Substitutions in a Minibinder for Archaeal Spt5

A histidine on a helix, next to an exposed strand, marks the binding site considered here on Spt5, an archaeal transcription elongation factor. The binder is a 67-residue miniprotein. All structures and binding changes below are computational predictions, not observations.

Target sequence: MLFAYRVTAGQESIVADLLHEKVKKTHAPINTIIVSPRLRGYLIMESNNEIEAHKIIQNVPHIKGTLHRTMAIADLGELLHSKPVEMVLNPGDLVEVISGPFKGERAKVVRTDKEKDDVTVELIEVAVPIPVTIKTNSIRVVEAAKPNA

Starting binder: GYPYPAPPGEWVLAEIDLDTLEVRVQPVDGRPPRPLFENPKNPMKIYARPERSETLKRYLEEVRRAQ

Structure prediction before any mutation:
């Protein structure tokens, strides 16, 4: 049986390490501990003993709670085959900021830096265009730029 | 061949690079495990008892088939 637990996003790997040490020290009947970048904010354990699985997480930092349902192994297989949609950004694309302090603003792409995973945009609904550099996961494409004739 | 060595202890740590599907495995023998991929890689991370983990067996089979 596979059990899922909520953890603080960004702390998944640390929680897995702490939980593994506790499982090993107490000889708890846990067979597998899984964290994945494609399942942020969660940790998965495999055990044949639900009661012991729920006990071992007590007093482990960053665990926020238990999901009250089990997962199928097939759901984990989808984590291998599901790829993040890679957003293609070109100068001149119209985007909307979807997170951060500029959330809700429309902007035009000025340049991208794929190595740093960021984009420089100009806010277009302000009196003076202001260039800002933000992460690509903070925007969505509203309208792709048309090539110049 | 097997995707990971027979562990000297009860537990292994497997890491899977989800972009390349490369698998790296280390035995867990009482010392803190080291990361098997360097930054900025962010691998899937699996602690498992290899003889008891149906999940690890399933994942390694899926990774092998994807290659």
């Amino acid at each position: 049986m596979l059990f899922a637990y909520r953890v603080t996003a960004g702390q998944e790997s640390i929680v897995a390490d702490l939980l593994h040490e506790k499982v090993k020290k107490t000889h708890a009947p846990i067979n597998t501990i899984i964290v994945s970048p494609r399942l942020r904010g969660y940790l998965i354990m495999e055990s044949n003993n639900e009661i012991e699985a729920h006990k071992i997480i007590q007093n482990v930092p960053h665990i926020k709670g238990t999901l009250h349902r089990t997962m199928a192994i097939a759901d984990l297989g989808e984590l291998l085959h599901s790829k993040p949609v890679e957003m293609v950004l070109n100068p001149g694309d119209l985007v909307e900021v979807i997170s951060g302090p500029f959330k809700g603003e429309r902007a035009k792409v000025v340049r991208t830096d794929k190595e740093k995973d960021d984009v420089t945009v100009e806010l277009i609904e302000v009196a003076v265009p202001i260039p800002v550099t933000i992460k690509t996961n903070s925007i969505r494409v509203v309208e792709a730029a048309k090539p110049n004739a | 061949g097997y995707p990971y060595p027979a562990p000297p202890g009860e537990w292994v740590l497997a890491e899977i690079d989800l972009d390349t599907l490369e698998v790296r495995v280390q035995p867990v023998d009482g010392r803190p495990p080291r990361p098997l991929f360097e930054n900025p890689k962010n691998p899937m991370k699996i602690y498992a008892r290899p003889e008891r983990s149906e999940t690890l067996k399933r994942y390694l089979e899926e990774v092998r088939r994807a290659q």

The binder's third strand pairs with the target's strand around Ile33 and Val35, while its helix lies against target Glu46, Leu76 and Leu80. Each candidate is built on the running best, initially the starting binder, and compared with it. Substitutions are always in the binder.

Problem: Should Lys45Asn/Tyr47Ile be considered a predicted gain-of-binding variant?

Solution: No, it is predicted to lose binding. Both third-strand positions keep their backbone pairing. However, Asn45 lacks the lysine's salt bridge to target Asp17 and hydrogen bond to Ser13, and Ile47 lacks the tyrosine's hydrogen bond to Asp17. Leaving that carboxylate without these partners may be the cost.

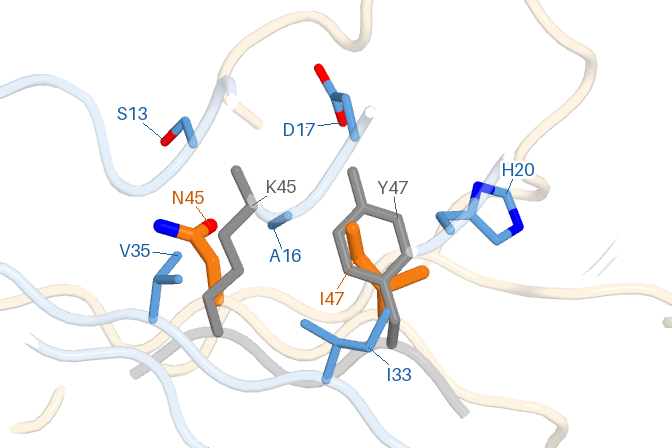
Lys45Asn/Tyr47Ile near target Ser13, Asp17 and His20, with old side chains gray, new ones orange and target residues blue. These views use one predicted model apiece and draw its polar contacts as dashes; only those that persist from model to model count as bonds in the text.

Problem: True or false: with Ile46Val/Tyr47Leu, the modelled binder no longer binds as well as the running best.

Solution: False; it is predicted to bind about as well. In the third strand, Val46 still rests on target Ile34, and Leu47 on Ala16 and His20. The tyrosine's bond to target Asp17 disappears, perhaps tolerably because the binder's Lys45 still pairs with that charge.

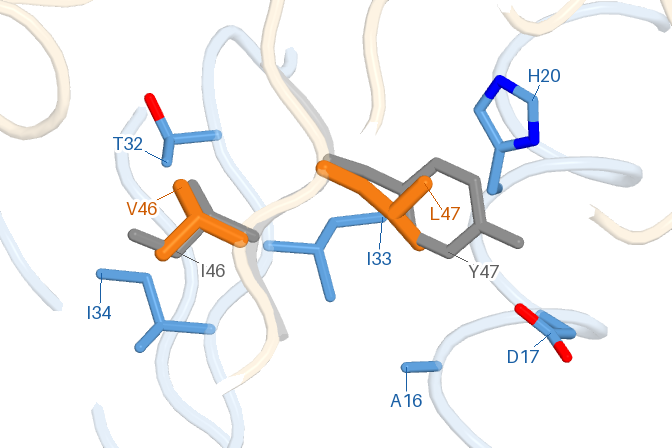
Ile46Val/Tyr47Leu with target Ala16, Asp17, His20 and Ile34.

Problem: Would Glu54Asp be expected to help or hurt the interaction?

Solution: Neither, really. This helix residue loses its backbone hydrogen bond to target Glu46, and the shorter side chain puts its negative charge near that glutamate. The contacts do not explain why this goes unpunished.

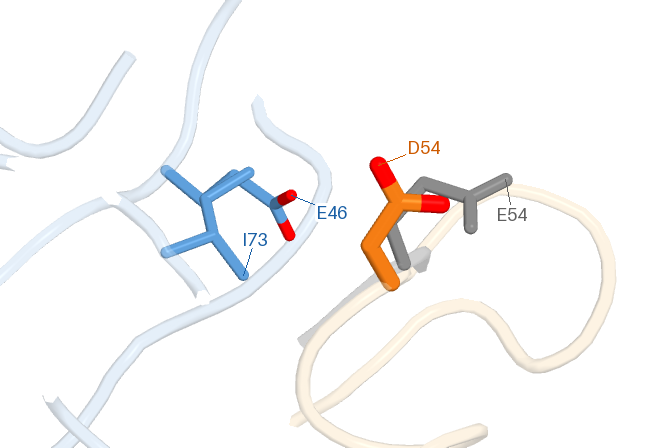
Glu54Asp with target Glu46 and Ile73.

Problem: Tell me whether the Lys45Tyr variant gains or loses predicted affinity.

Solution: Neither; computed affinity is essentially unchanged. Tyrosine gives up the bonds to target Ser13 and Asp17 but reaches Pro37. That packing, plus a new salt bridge from binder Asp19 to target Arg38, may compensate.

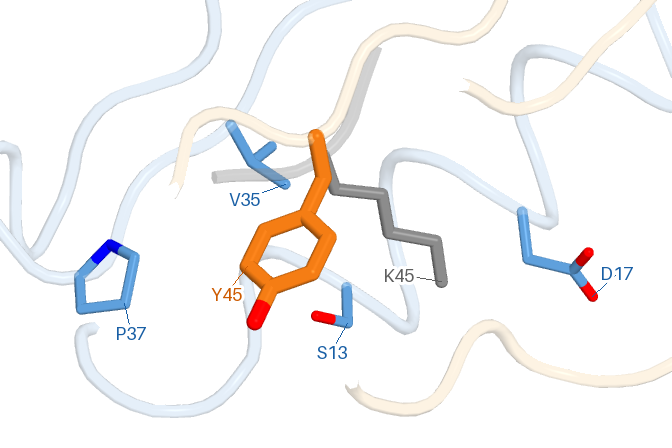
Lys45Tyr with target Ser13, Asp17, Val35 and Pro37.

Problem: What does Ile16Met/Val28Phe do to modelled binding?

Solution: It weakens it. Met16, in the first strand, largely loses the isoleucine's contact with target Leu80, while Phe28, in a loop, still meets His20. Binder Lys45 also loses its bonds to target Ser13 and Asp17. The bulky ring may disturb that area, though neither substitution is tested alone.

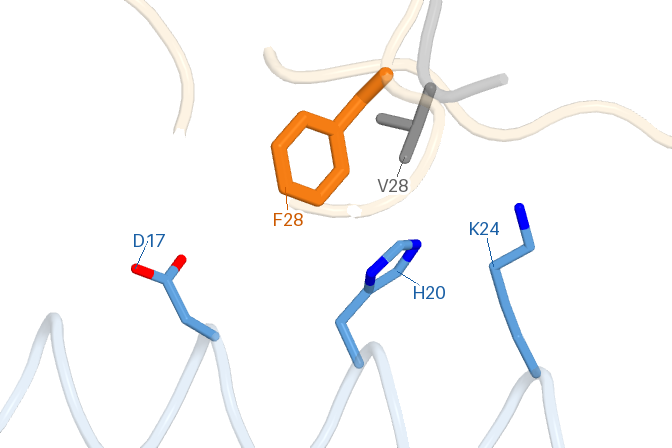
Val28Phe with target Asp17, His20 and Lys24.

Problem: Should Asn42Val count as a gain-of-binding variant in the model?

Solution: No, predicted binding is neutral. The loop asparagine leans on target Pro37, whereas valine only grazes it, so this contact seems to contribute little.

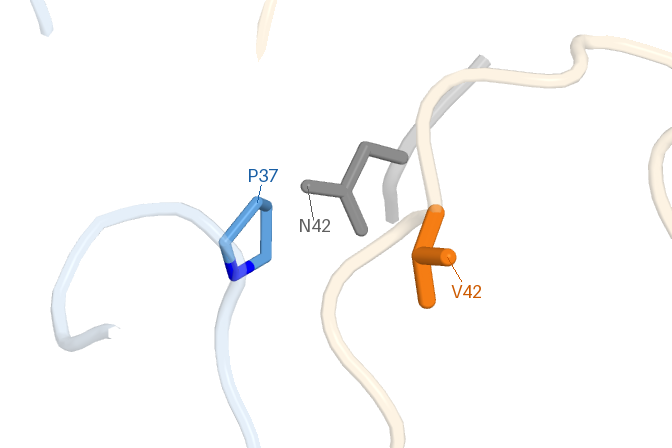
Asn42Val with target Pro37.

Problem: True or false: with Arg58Ser, the binder is predicted to bind less well than the running best.

Solution: False; computed binding is about the same. Serine is too short to reproduce this helix arginine's packing against target Ile73, which appears dispensable.

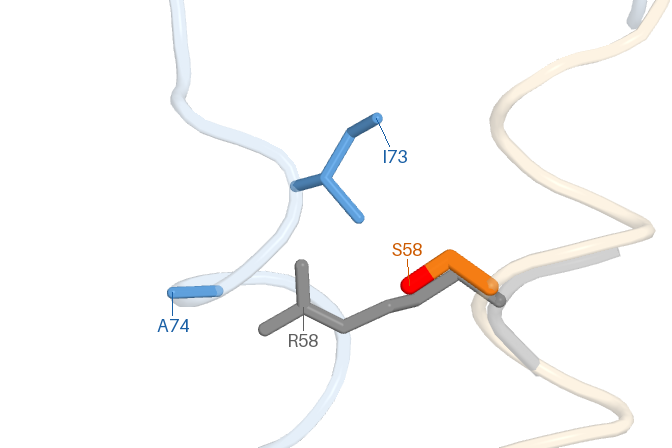
Arg58Ser with target Ile73 and Ala74.

Problem: Would Lys45Leu/Thr55Arg help or hurt the predicted interaction?

Solution: Hurt, and badly. Leu45 cannot bond to target Ser13 or Asp17, and binder Tyr47 loses hold of Asp17 too. In the helix, Thr55 nestles against target Thr32 and Ile34 and hydrogen-bonds to Glu46; arginine forms a salt bridge with Glu46 but abandons that packing. Stranding Asp17 and enlarging a snugly placed residue may both contribute.

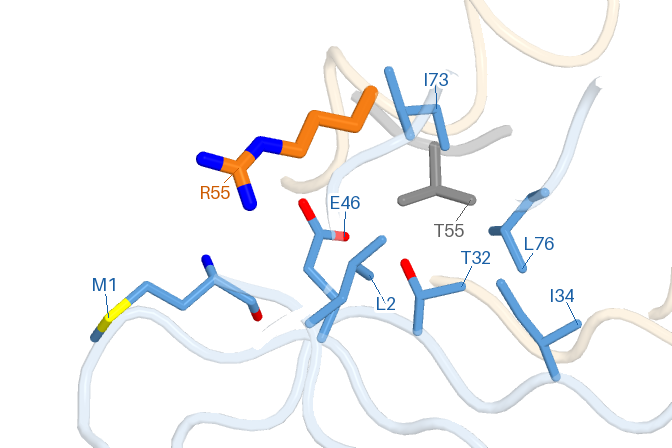
Thr55Arg with target Thr32, Ile34 and Glu46.

Problem: Tell me whether Asn42Ala/Val63Ala gains or loses computed affinity.

Solution: Neither; predicted affinity holds. The alanines largely withdraw from target Pro37 at the binder's loop and from Leu80 at its helix. Binder Leu21 now reaches Leu80, possibly filling in.

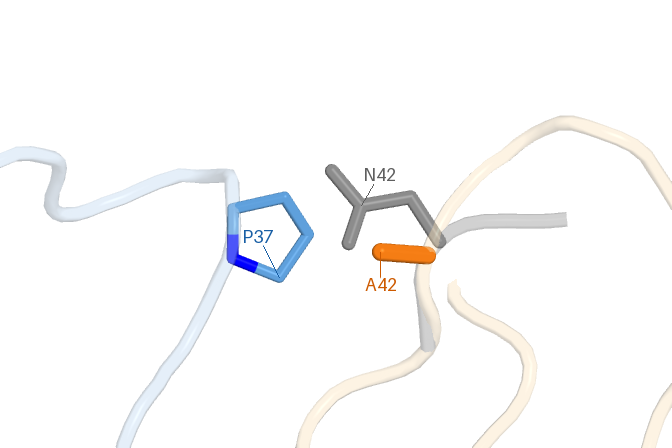
Asn42Ala with target Pro37.

Problem: What does Val28Ser/Ile46Phe do to predicted binding?

Solution: Nothing notable. Ser28 stays against target His20 and adds a hydrogen bond to it, plus one from its backbone to Lys24. Phe46 takes over the packing on target Ile34. The new polar contacts bring no evident net benefit.

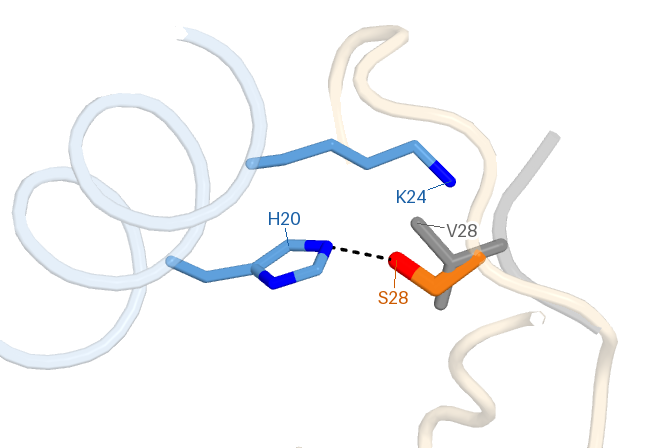
Val28Ser with target His20 and Lys24.

Problem: Should Ile46Ser be considered a predicted gain-of-binding variant?

Solution: No, modelled binding is neutral. The small serine scarcely reaches target Ile34, but binder Met44 now contacts that residue and may cover for it.

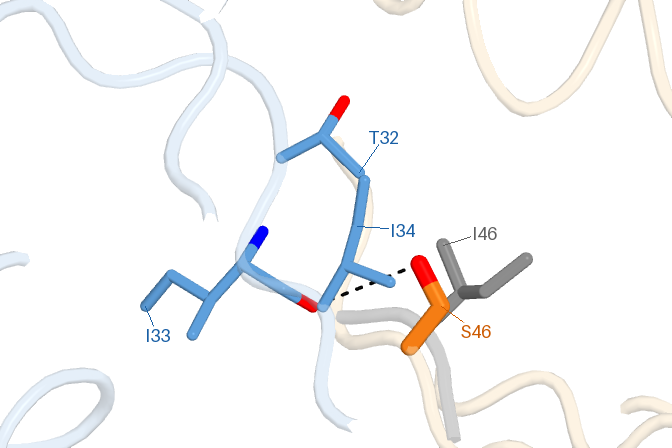
Ile46Ser with target Thr32, Ile33 and Ile34.

Problem: True or false: with Leu18Val, predicted binding falls below that of the running best.

Solution: False; it stays about level. The shorter loop residue loses target Leu80 but keeps its packing on Pro37 and Arg38 and its backbone bond to Arg38. Again, binder Leu21 picks up Leu80.

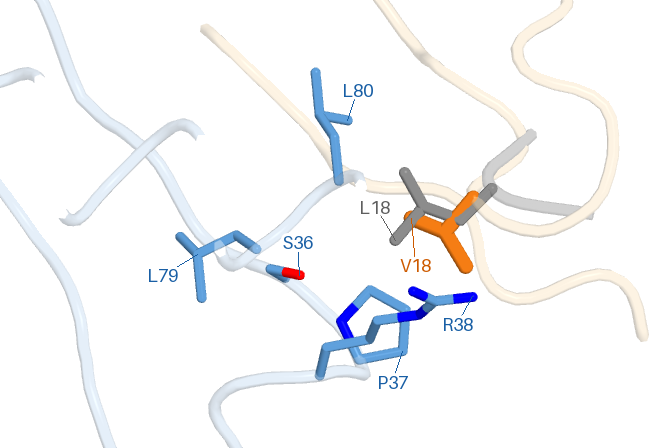
Leu18Val with target Pro37, Arg38 and Leu80.

Problem: Would Pro43Tyr/Ile46Leu be expected to help or hurt?

Solution: Neither, really. Loop position 43 only skims target Pro37 with either side chain, and Leu46 sits on target Ile34 as isoleucine does, so the interface changes little.

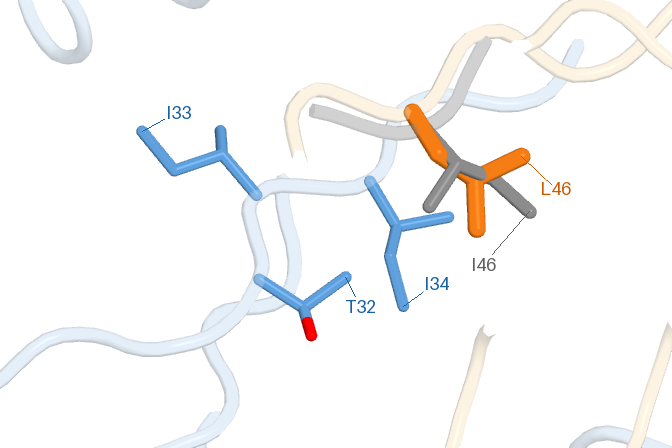
Ile46Leu with target Thr32, Ile33 and Ile34.

Problem: Tell me whether Leu18Glu/Met44Ile gains or loses predicted affinity.

Solution: Neither; it is about unchanged. Glu18 exchanges hydrophobic contact with target Pro37 and Leu80 for a salt bridge to Arg38, perhaps an even trade. Ile44, in the third strand, keeps the methionine's contact with target Ser36.

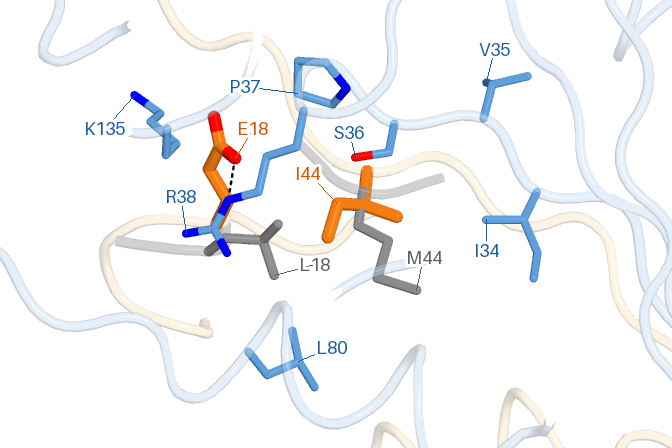
Leu18Glu/Met44Ile with target Ser36, Pro37, Arg38 and Leu80.

Problem: What does Ile46Gln do to computed binding?

Solution: It weakens it. Glutamine still lies against target Ile34, where its amide may be awkward to bury. Polarity alone cannot be the reason, since serine is tolerated, and the contacts leave the loss largely unexplained.

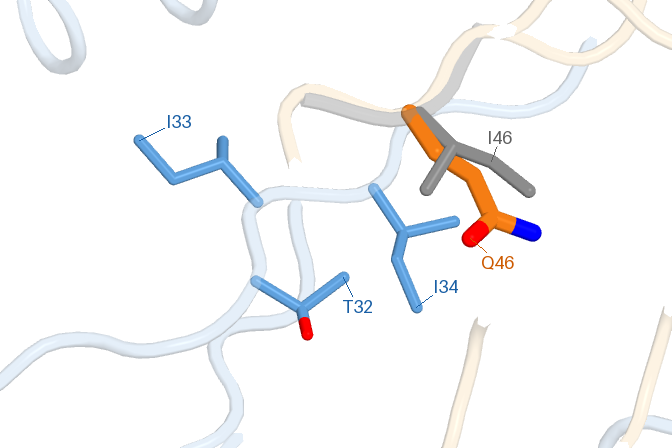
Ile46Gln with target Thr32, Ile33 and Ile34.

Problem: Should Arg49Asn count as a gain-of-binding variant in the model?

Solution: No, predicted binding is neutral. Just past the third strand, this residue bonds to target Asn31 backbone to backbone, which asparagine does equally well.

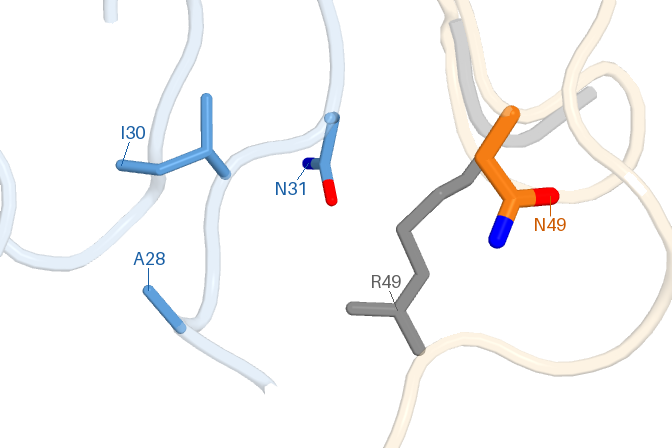
Arg49Asn with target Ala28, Ile30 and Asn31.

Problem: True or false: with Lys45Arg, the modelled binder no longer binds as well as the running best.

Solution: False; it is predicted to bind better. Arginine keeps the salt bridge to target Asp17, the hydrogen bond to Ser13 and the backbone pairing with Val35, while its packing shifts from Val35 to Ser13. Its broad guanidinium group probably fits this polar patch better. Binder Met44 also gains contact with target Ile34 and Leu80. This candidate becomes the running best.

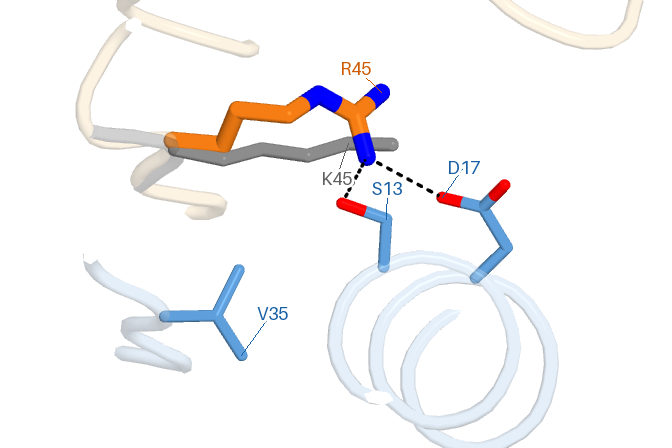
Lys45Arg with target Ser13, Asp17 and Val35.

Problem: Would Arg52Glu/Tyr59Leu, added to Lys45Arg, help or hurt the predicted interaction?

Solution: Help. Loop residue 52 rests on target Asn31 despite the reversed charge. In the helix, Leu59 drops the tyrosine's hydrogen bond to the target Leu76 backbone but keeps packing on Leu76 and Leu80, and binder Leu21 joins in on Leu80. An aliphatic side chain may suit this leucine patch better, although the substitutions cannot be credited separately. Both are carried forward.

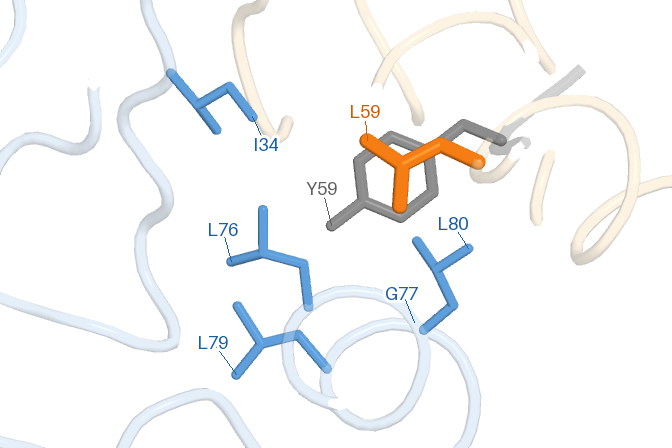
Tyr59Leu with target Leu76, Leu79 and Leu80.

The best design overall carries Lys45Arg/Arg52Glu/Tyr59Leu. It is predicted to bind far better than the starting binder, with a confidently modelled interface.

Final binder: GYPYPAPPGEWVLAEIDLDTLEVRVQPVDGRPPRPLFENPKNPMRIYARPEESETLKRLLEEVRRAQ

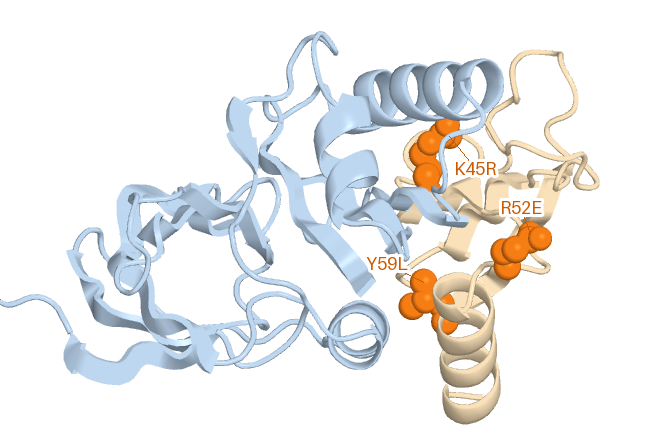
The final complex, with the target pale blue, the binder pale orange and the side chains that differ from the start as orange spheres.

The predictions favor a binder that pairs its backbone at positions 45, 47 and 49 with target Val35, Ile33 and Asn31. On that framework, they favor arginine at 45 against target Asp17 and Ser13, and tyrosine at 47 against Ala16, Asp17 and His20, though leucine is tolerated there. They also favor hydrophobic cover for target Ile34, Leu76 and Leu80, supplied by binder residues including Met44, Ile46 and Leu59. Leu59 is supported only together with Glu52. Threonine at 55, small and able to hydrogen-bond to target Glu46, seems worth keeping.

Binder positions 18, 42, 43, 49, 54, 58 and 63 accept the replacements tried without predicted gain. The models argue against glutamine at 46 and against leaving target Asp17 without a partner at both 45 and 47. Arginine at 55 and the pairing of Met16 with Phe28 also warrant caution, as each appears only in a candidate predicted to bind less well.